# Fitting an antibody to a thioredoxin-like protein

How does an antibody reach nonpolar side chains when charges sit all around them? Covering a greasy surface is usually rewarding, but taking water away from a charge is costly unless a partner replaces it. That is the problem on our target, a bacterial thioredoxin-like fold domain-containing protein, where acidic and basic residues border hydrophobic strands.

The target sequence is: MEPHEKATQDCLAIEDDGAALACLKKVIEQYSDSDSCRPKLVLLVQEGCMPCKEEAALHKDDIARGIVQKISVNSSEGFAIAKKNDIFRIPSLLLLDCHDNLIMPV

We start from this antibody Fv: VH: QVQLVESGPGRVKPSQTLSLTCTVSGDSIMSDGYNWNWIRQPAGKELEWIGRILPRGFTIYNPSLKSRVTISVDRSKNEFSLTLNSVTAADTAVYFCGRIGEFFSGAYWGQGTLVTVSS VL: AIQMTQSPSTLSASVGDRVTITCRASQDRGGLTAWYQQKPGKAPKLLIYDATKLESGVPTRFSGSGSGTEFTLTISSLQPDDFASYYCQQAYRFTTFGRGTKVEIK

Structure prediction before any mutation:
């Protein structure tokens, strides 16, 4: 198991959801400069979606820092992520592996 | 069309290790969008979730069981397995394996296998 | 972990009755709730996912409602095949089942 995968696994074991999410964000930041396959946090959104704007505002600093990637399902990338992982709720904050496979919604 | 079949010994002695295998057919255990689960149900009692494994091998366990539980995948056999250490009579139950899609879409459970913990 | 309070534990009803079963979560986790039917000696069968969505092949007399922490399964007109136990399940990282509701013939 790669070091970033082990770190992700440890975050997922944390019982408190807020602490688990904070843990995941630190792992993503820690490995941001790595060449290795590393996890991503993706916020899937849709055009004209007010709940999406509200959710993005909650994560605005993390989006600005690149820790959370905001991706529209109207884009080819967002559509592919949603189709690949059978995502039908928008907005959704998703923990993905480096191949865009869903690890879990967050 | 997916089929999940639990297999393993029907009886395990106290303090030993319970090991079960779920054989999956009609779908790949590596399919995107699904996670693979174990639950159990003592006779006349409630359903209890044991844990899950994701296609990439990430595991999430019931906190009350995590010290004794391991779930693993065998990609070549299209199977996933449950190991529960240090069993007692309280671990006697029907064990079900299952496939769950996102937001519970398409959740499907095998027929179950009874495991009795007795001397 | 989320505590799930399911009520009632037992419900006596007649064919044709409207049946309502309630599940309350100790915390709001985005309303990710499923409902299952289980008959003695059988596996749980999915009825409702994502709180309100009817699983394919499930009769339309079954419906789910609710959001936040309170969720309801309704059977609009009970049929002989519906005498069974019903479980809610709430998922996030650590999934939890309700204790079940046994629906019995009156």
């Amino acid at each position: 198991m790669e070091p970033h995968e082990k770190a992700t696994q440890d975050c997922l074991a944390i019982e408190d959801d807020g602490a688990a999410l904070a843990c995941l964000k630190k792992v993503i930041e820690q490995y941001s400069d790595s060449d290795s396959c590393r996890p991503k946090l993706v916020l899937l959104v849709q055009e004209g979606c007010m709940p999406c704007k509200e959710e993005a505002a909650l994560h605005k600093d993390d989006i600005a820092r690149g820790i959370v990637q905001k991706i529209s399902v109207n884009s080819s990338e967002g559509f592919a992520i949603a189709k690949k992982n059978d995502i039908f709720r928008i907005p959704s904050l998703l923990l993905l592996d480096c191949h865009d496979n869903l690890i879990m919604p967050v | 069309q997916v089929q999940l079949v639990e297999s393993g010994p029907g009886r395990v002695k106290p303090s030993q290790t319970l090991s079960l295998t779920c054989t999956v057919s009609g779908d790949s255990i590596m399919s995107d969008g699904y996670n693979w689960n174990w639950i159990r149900q003592p006779a006349g009692k409630e359903l209890e979730w044991i844990g899950r494994i994701l296609p990439r091998g990430f595991t999430i366990y019931n906190p009350s069981l995590k010290s004794r539980v391991t779930i693993s995948v065998d990609r070549s056999k299209n199977e996933f397995s449950l190991t529960l250490n240090s069993v007692t009579a309280a671990d006697t139950a029907v064990y079900f394996c299952g496939r769950i899609g996102e937001f519970f879409s398409g959740a499907y459970w095998g027929q179950g296998t009874l495991v009795t913990v007795s001397s | 972990a989320i505590q799930m309070t399911q009520s009632p534990s037992t419900l006596s009803a007649s064919v044709g009755d409207r049946v309502t079963i309630t599940c309350r979560a100790s915390q709001d986790r985005g309303g990710l709730t499923a409902w299952y039917q289980q008959k003695p000696g059988k596996a749980p069968k999915l009825l409702i996912y994502d709180a309100t969505k009817l699983e394919s092949g499930v009769p339309t007399r079954f419906s789910g409602s609710g959001s936040g922490t309170e969720f309801t399964l309704t059977i609009s007109s009970l049929q002989p095949d519906d005498f069974a136990s019903y479980y809610c399940q709430q998922a996030y990282r650590f999934t939890t089942f309700g204790r079940g509701t046994k629906v019995e013939i009156k």

Every complex here is a computed model, and every outcome is a prediction drawn from those models, not a measurement. Binder residues carry the label VH or VL, and all others belong to the target. Numbering is sequential along each chain. Each variant is compared with the working design, the best one so far.

## VH G33W and VH F58T

We begin by enlarging VH G33, which grazes K84 and N85, and shrinking VH F58, which lies against E5, T8, Q9, L12 and I103. The pair is predicted to be very harmful, and no reliable binding pose emerges. Tryptophan may crowd its site, or threonine may leave the target helix uncovered; we cannot separate the two.

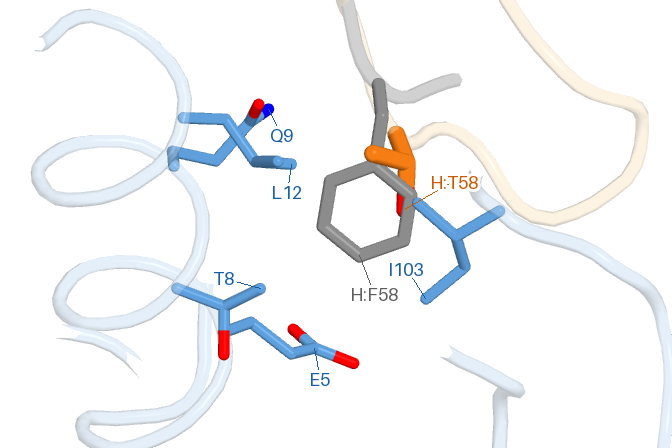
VH F58T beside E5, T8, Q9, L12 and I103, with the old side chain gray, the new one orange and target residues blue. In every panel, a dashed line is a polar contact in that particular model; the discussion ignores those that don't recur across predictions.

## VL R93W

In CDR-L3, VL R93 hydrogen-bonds to the backbone of L12 and I14, touches L12 and M104, and forms a salt bridge with D17. Tryptophan here is computed to be strongly unfavorable. The model cannot place the antibody with confidence, probably because a rigid, neutral ring cannot reproduce that polar network.

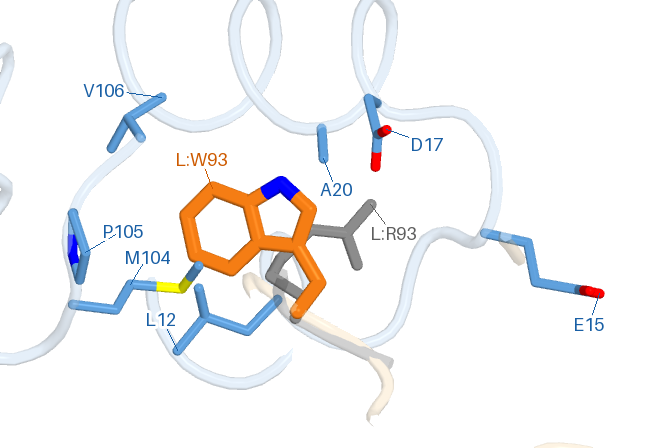
VL R93W laid onto the earlier pose, near L12, E15, D17 and M104.

## VH E102G

Now glycine replaces VH E102, a CDR-H3 glutamate resting against the target's L102. This change is predicted to be helpful and enters the working design. Glycine only brushes N85 and L102, but VH D32 gains a salt bridge to K84, VH F103 reaches L102, and VH S105 hydrogen-bonds to D86. Although VH R56 loses its salt bridge to D97, removing a charge from beside a leucine plausibly lets the loop settle better.

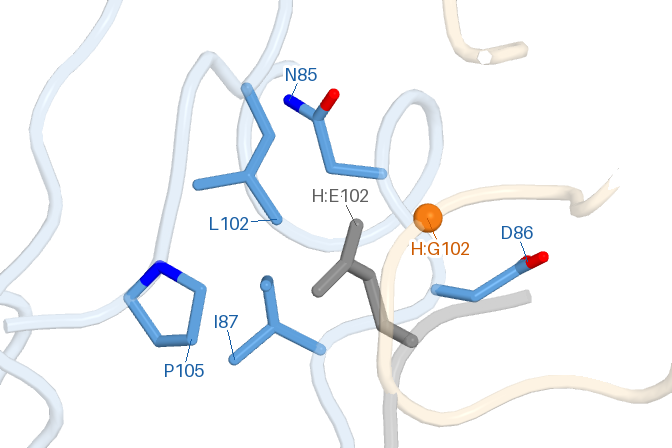
VH E102G with N85, D86, I87, L102 and P105.

## VL R93G and VL F94S

At this point VL R93 holds D17 and the backbone of L12, I14 and E15, while VL F94 leans on E15. Shortening both is computed to be highly unfavorable, and we get no dependable pose. Loss of the arginine's network is a likely cause, though the missing ring may contribute.

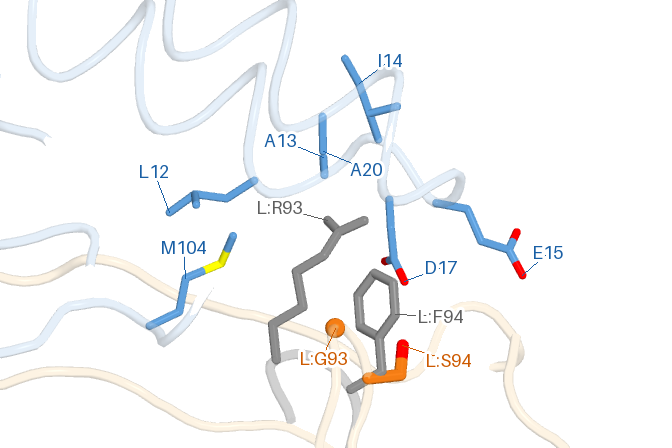
VL R93G and VL F94S laid onto the earlier pose, near L12, I14, E15 and D17.

## VH R56L and VH F103M

VH R56 pairs with E5 and touches D97, and VH F103 covers the stretch from L102 to P105. Together, leucine and methionine are computed to be favorable, so we carry both forward. VH L56 meets D97 and H99, while VH M103 lies among I87, F88, L102 and P105. A flexible methionine may suit that nonpolar cluster better than a ring, but either change could account for the gain.

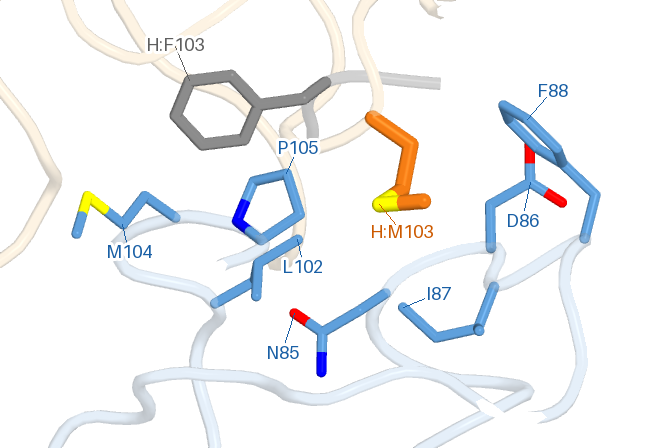
VH F103M among I87, F88, L102, M104 and P105.

## VH F104L

Next door, VH F104 rests on P105. Leucine is predicted to be harmless but no better, and we keep phenylalanine. The leucine has no consistent target contact and VH M103 loses much of its packing, while VH R52 gains a hydrogen bond to the I103 backbone. The losses and gains may simply cancel.

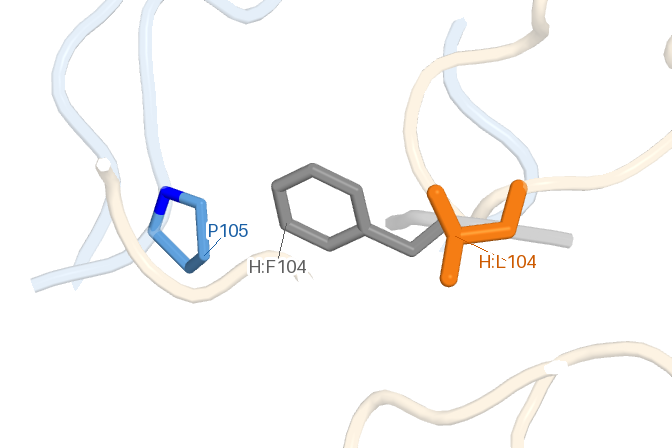
VH F104L beside P105.

## VH L54M

In CDR-H2, VH L54 sits against I103. Putting methionine there is predicted to be harmful, so leucine stays. Methionine still touches I103, but VH M103 comes away from I87 and F88. Perhaps the longer side chain shifts how the heavy chain sits; the local contact alone does not explain the result.

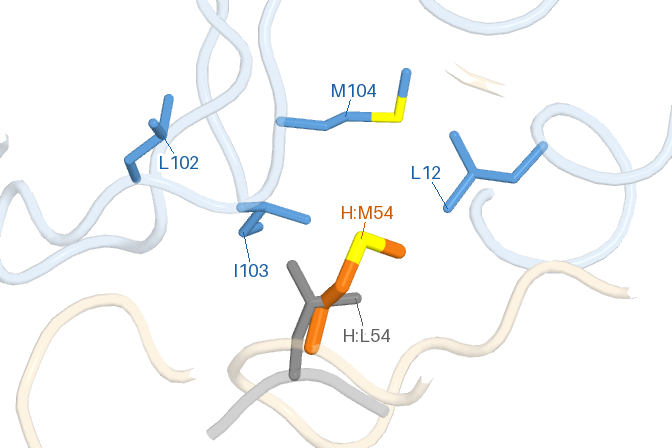
VH L54M with L12, L102, I103 and M104.

## VL R29H and VL G31D

Over in CDR-L1, VL R29 forms a salt bridge with D17, and the backbone of VL G31 hydrogen-bonds to R89. This variant is computed to be unfavorable. Histidine hydrogen-bonds to D17 and aspartate makes a salt bridge with R89, yet VL G30 loses its backbone bond to R89, and VL L32 leaves F88 and R89. The new charge pair apparently does not repay what the loop gives up.

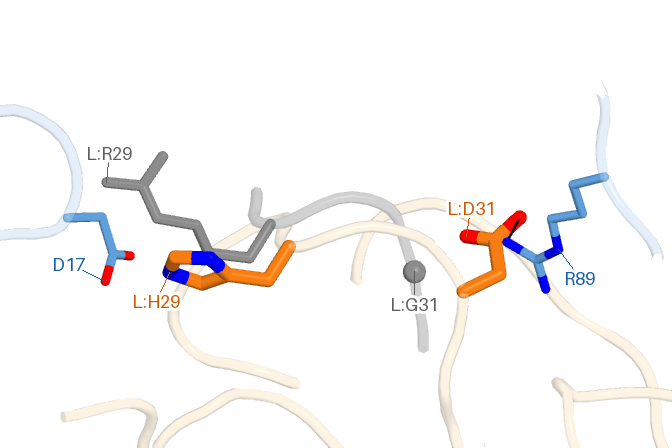
VL R29H and VL G31D with D17 and R89.

## VH D32G, VH G33N and VL Y92R

Here VH D32 touches K84, VH G33 skims K84, N85 and N101, and VL Y92 lies against D17. The three changes are predicted to be helpful as a set, and all join the working design.

VH G32 has no lasting contact, but VH N33 hydrogen-bonds to N85 and the K84 backbone. VL R92 bonds to the V106 backbone, despite approaching the like charge of R89. These new hydrogen bonds may drive the improvement, though we cannot credit any single change.

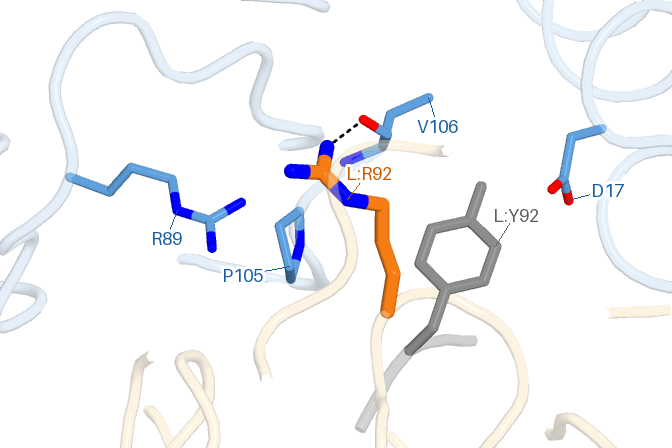
VL Y92R with D17, R89, P105 and V106.

## VH G102L

We return to VH G102, which only just reaches L102 and P105. Leucine is computed to be neutral, and glycine remains. The new side chain nestles against the target's L102, so there is room here. That suggests the original glutamate's drawback is its charge more than its size.

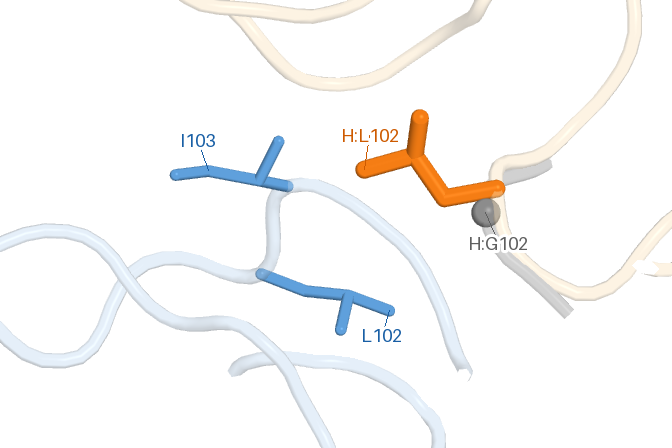
VH G102L beside the target's L102 and I103.

## VL K53M

VL K53, in CDR-L2, lies alongside F88. The switch to methionine is predicted to be harmless, leaving the working design as it is. Methionine does not reliably reach the target, so the lysine's contact probably contributes little.

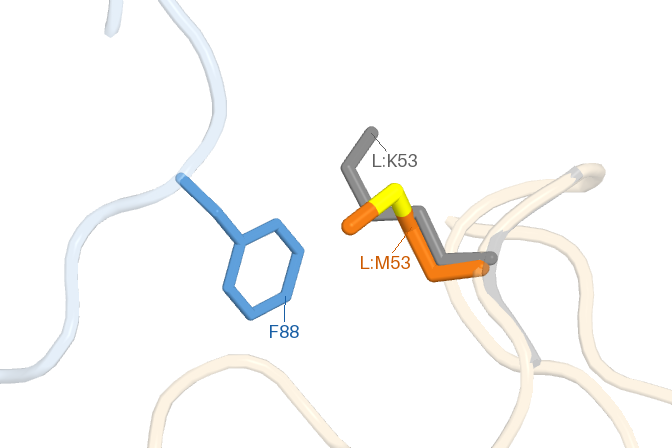
VL K53M beside F88.

## VH L56F and VL R29N

VH L56 contacts D97, and VL R29 still pairs with D17. Changing them together is computed to be unfavorable. Phenylalanine spreads over D97, N101 and I103, but asparagine lets go of the target and VH P55 leaves I103. The lost salt bridge may outweigh the added packing, or the ring may displace its own loop.

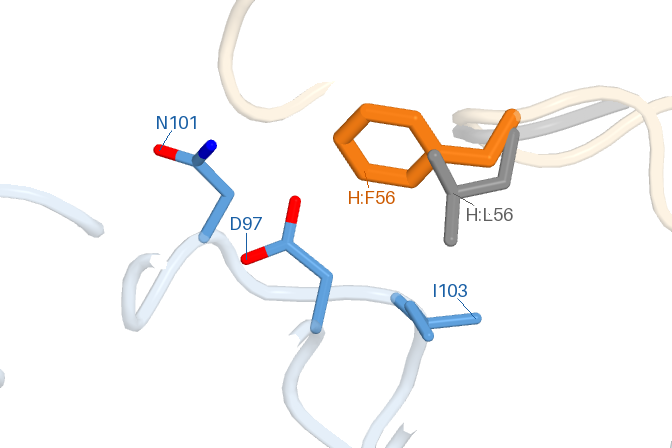
VH L56F with D97, N101 and I103.

## VH L54I, VH F58Y and VH G102E

VH L54 now covers I103 and M104; VH F58 spans E5, T8, Q9, L12, P39 and I103; and VH G102 grazes L102 and P105. This combination is predicted to be severely harmful. Isoleucine loses M104, tyrosine loses P39, and glutamate hardly reaches P105, while neighboring CDR-H3 residues give up contacts with L102 and P105. Given our earlier result, the returning glutamate is a suspect, but the CDR-H2 changes may share the blame.

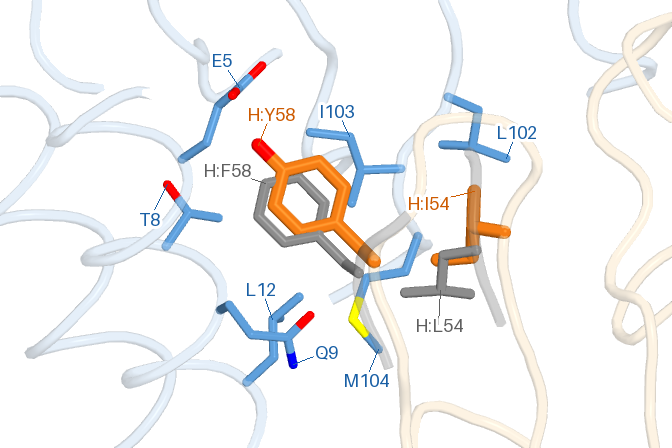
VH F58Y and VH L54I with E5, T8, Q9, L12, I103 and M104.

## VL G31Q, VL L32E and VL F94N

VL G31 offers its backbone to R89, VL L32 rests on F88 and R89, and VL F94 touches E15. Making all three polar is computed to be very unfavorable. Each new residue makes only glancing contact, and VH M103 loses F88 and L102. One plausible cause is that glutamate, which forms no salt bridge with R89, cannot replace leucine's nonpolar packing.

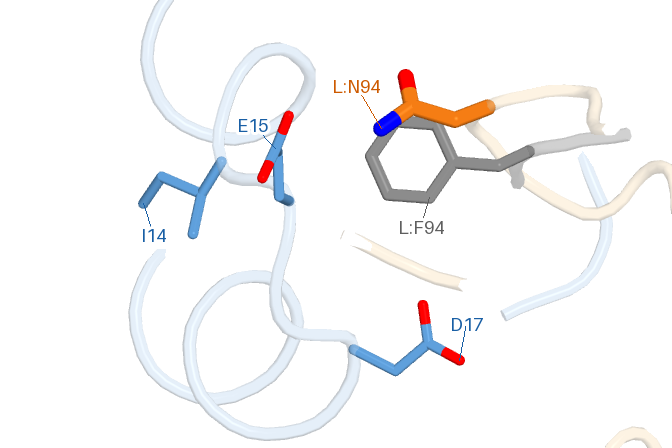
VL F94N near I14, E15 and D17.

## VL R93K and VL F94L

Recall that VL R93 engages D17, M104 and the backbone of L12, I14 and E15, with VL F94 against E15. Lysine and leucine are predicted to be harmless, with no gain to carry forward. Leucine only brushes E15, but lysine keeps the D17 salt bridge and the bonds to I14 and E15. Another long, positive side chain can apparently do the job in this setting.

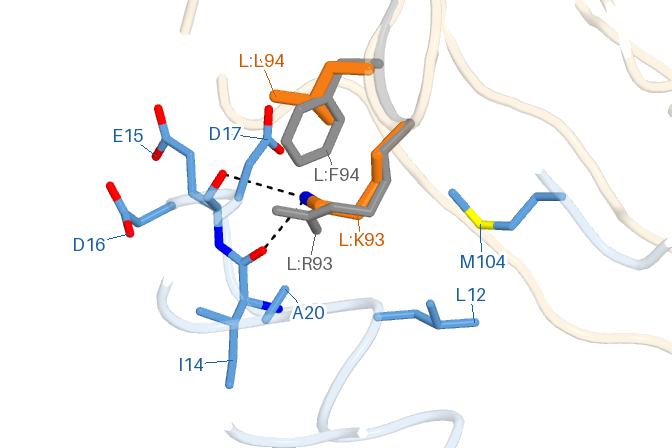
VL R93K and VL F94L with L12, I14, E15, D17 and M104.

## VH L56N and VL R93K

Lysine again replaces VL R93 at D17 and the nearby backbone, and asparagine replaces VH L56, which lies against D97. For this pairing, the outcome is computed to be strongly unfavorable. Asparagine hydrogen-bonds to D97, but CDR-H2 loses packing on L12, I103 and M104. Lysine bonds to the L12 and I14 backbone while missing E15 and D17. Since lysine is tolerated in the previous variant, the asparagine or the combination is the likelier cause.

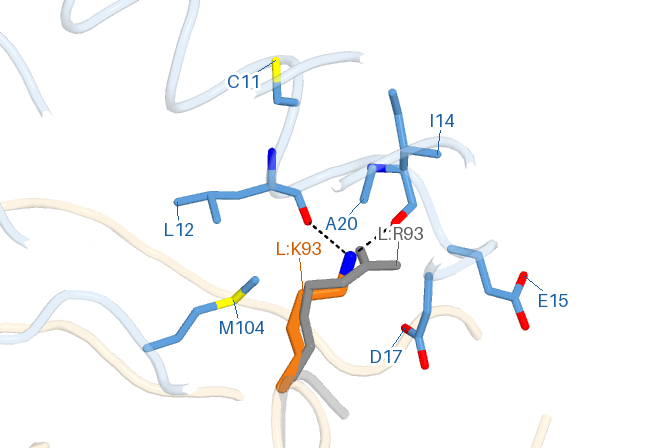
VL R93K with L12, I14, E15, D17 and M104.

## What this target wants from a binder

The best design overall carries VH D32G, VH G33N, VH R56L, VH E102G, VH F103M and VL Y92R. It is predicted to be far better than the start, and its interface is modeled with confidence.

Its sequence is: VH: QVQLVESGPGRVKPSQTLSLTCTVSGDSIMSGNYNWNWIRQPAGKELEWIGRILPLGFTIYNPSLKSRVTISVDRSKNEFSLTLNSVTAADTAVYFCGRIGGMFSGAYWGQGTLVTVSS VL: AIQMTQSPSTLSASVGDRVTITCRASQDRGGLTAWYQQKPGKAPKLLIYDATKLESGVPTRFSGSGSGTEFTLTISSLQPDDFASYYCQQARRFTTFGRGTKVEIK

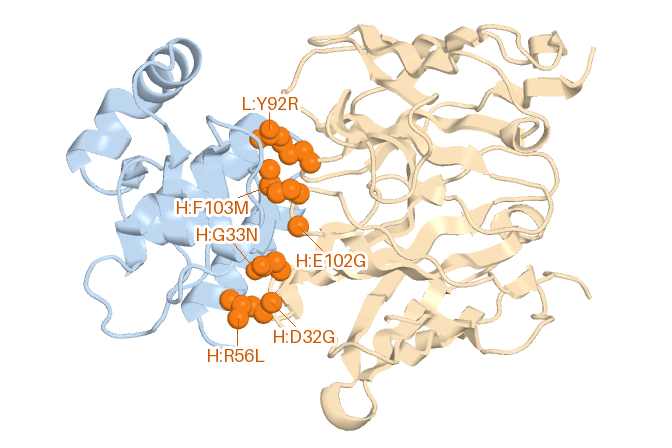
The final complex, with the target pale blue, the binder pale orange and side chains that differ from the start as orange spheres.

The predictions favor nonpolar contacts from the heavy chain: phenylalanine at VH 58 against the helix from E5 to L12, and leucine at VH 54 on I103 and M104. They also favor, as a pair, leucine at VH 56 and methionine at VH 103, the latter among I87, F88, L102 and P105.

Around these, they favor well-placed polar partners. VL 93 calls for a long, positive hydrogen-bond donor that reaches D17 and the nearby backbone. VL R29 also pairs with D17, while VL D50, VL L32 and the backbones of VL G30 and VL G31 hold R89. VH N33 and VL R92, gained together, add hydrogen bonds to the target backbone.

The predictions argue against glutamate at VH 102, methionine at VH 54 and an uncharged residue at VL 93. Above all, they discourage buying a new hydrogen bond or salt bridge at the cost of the packing around it.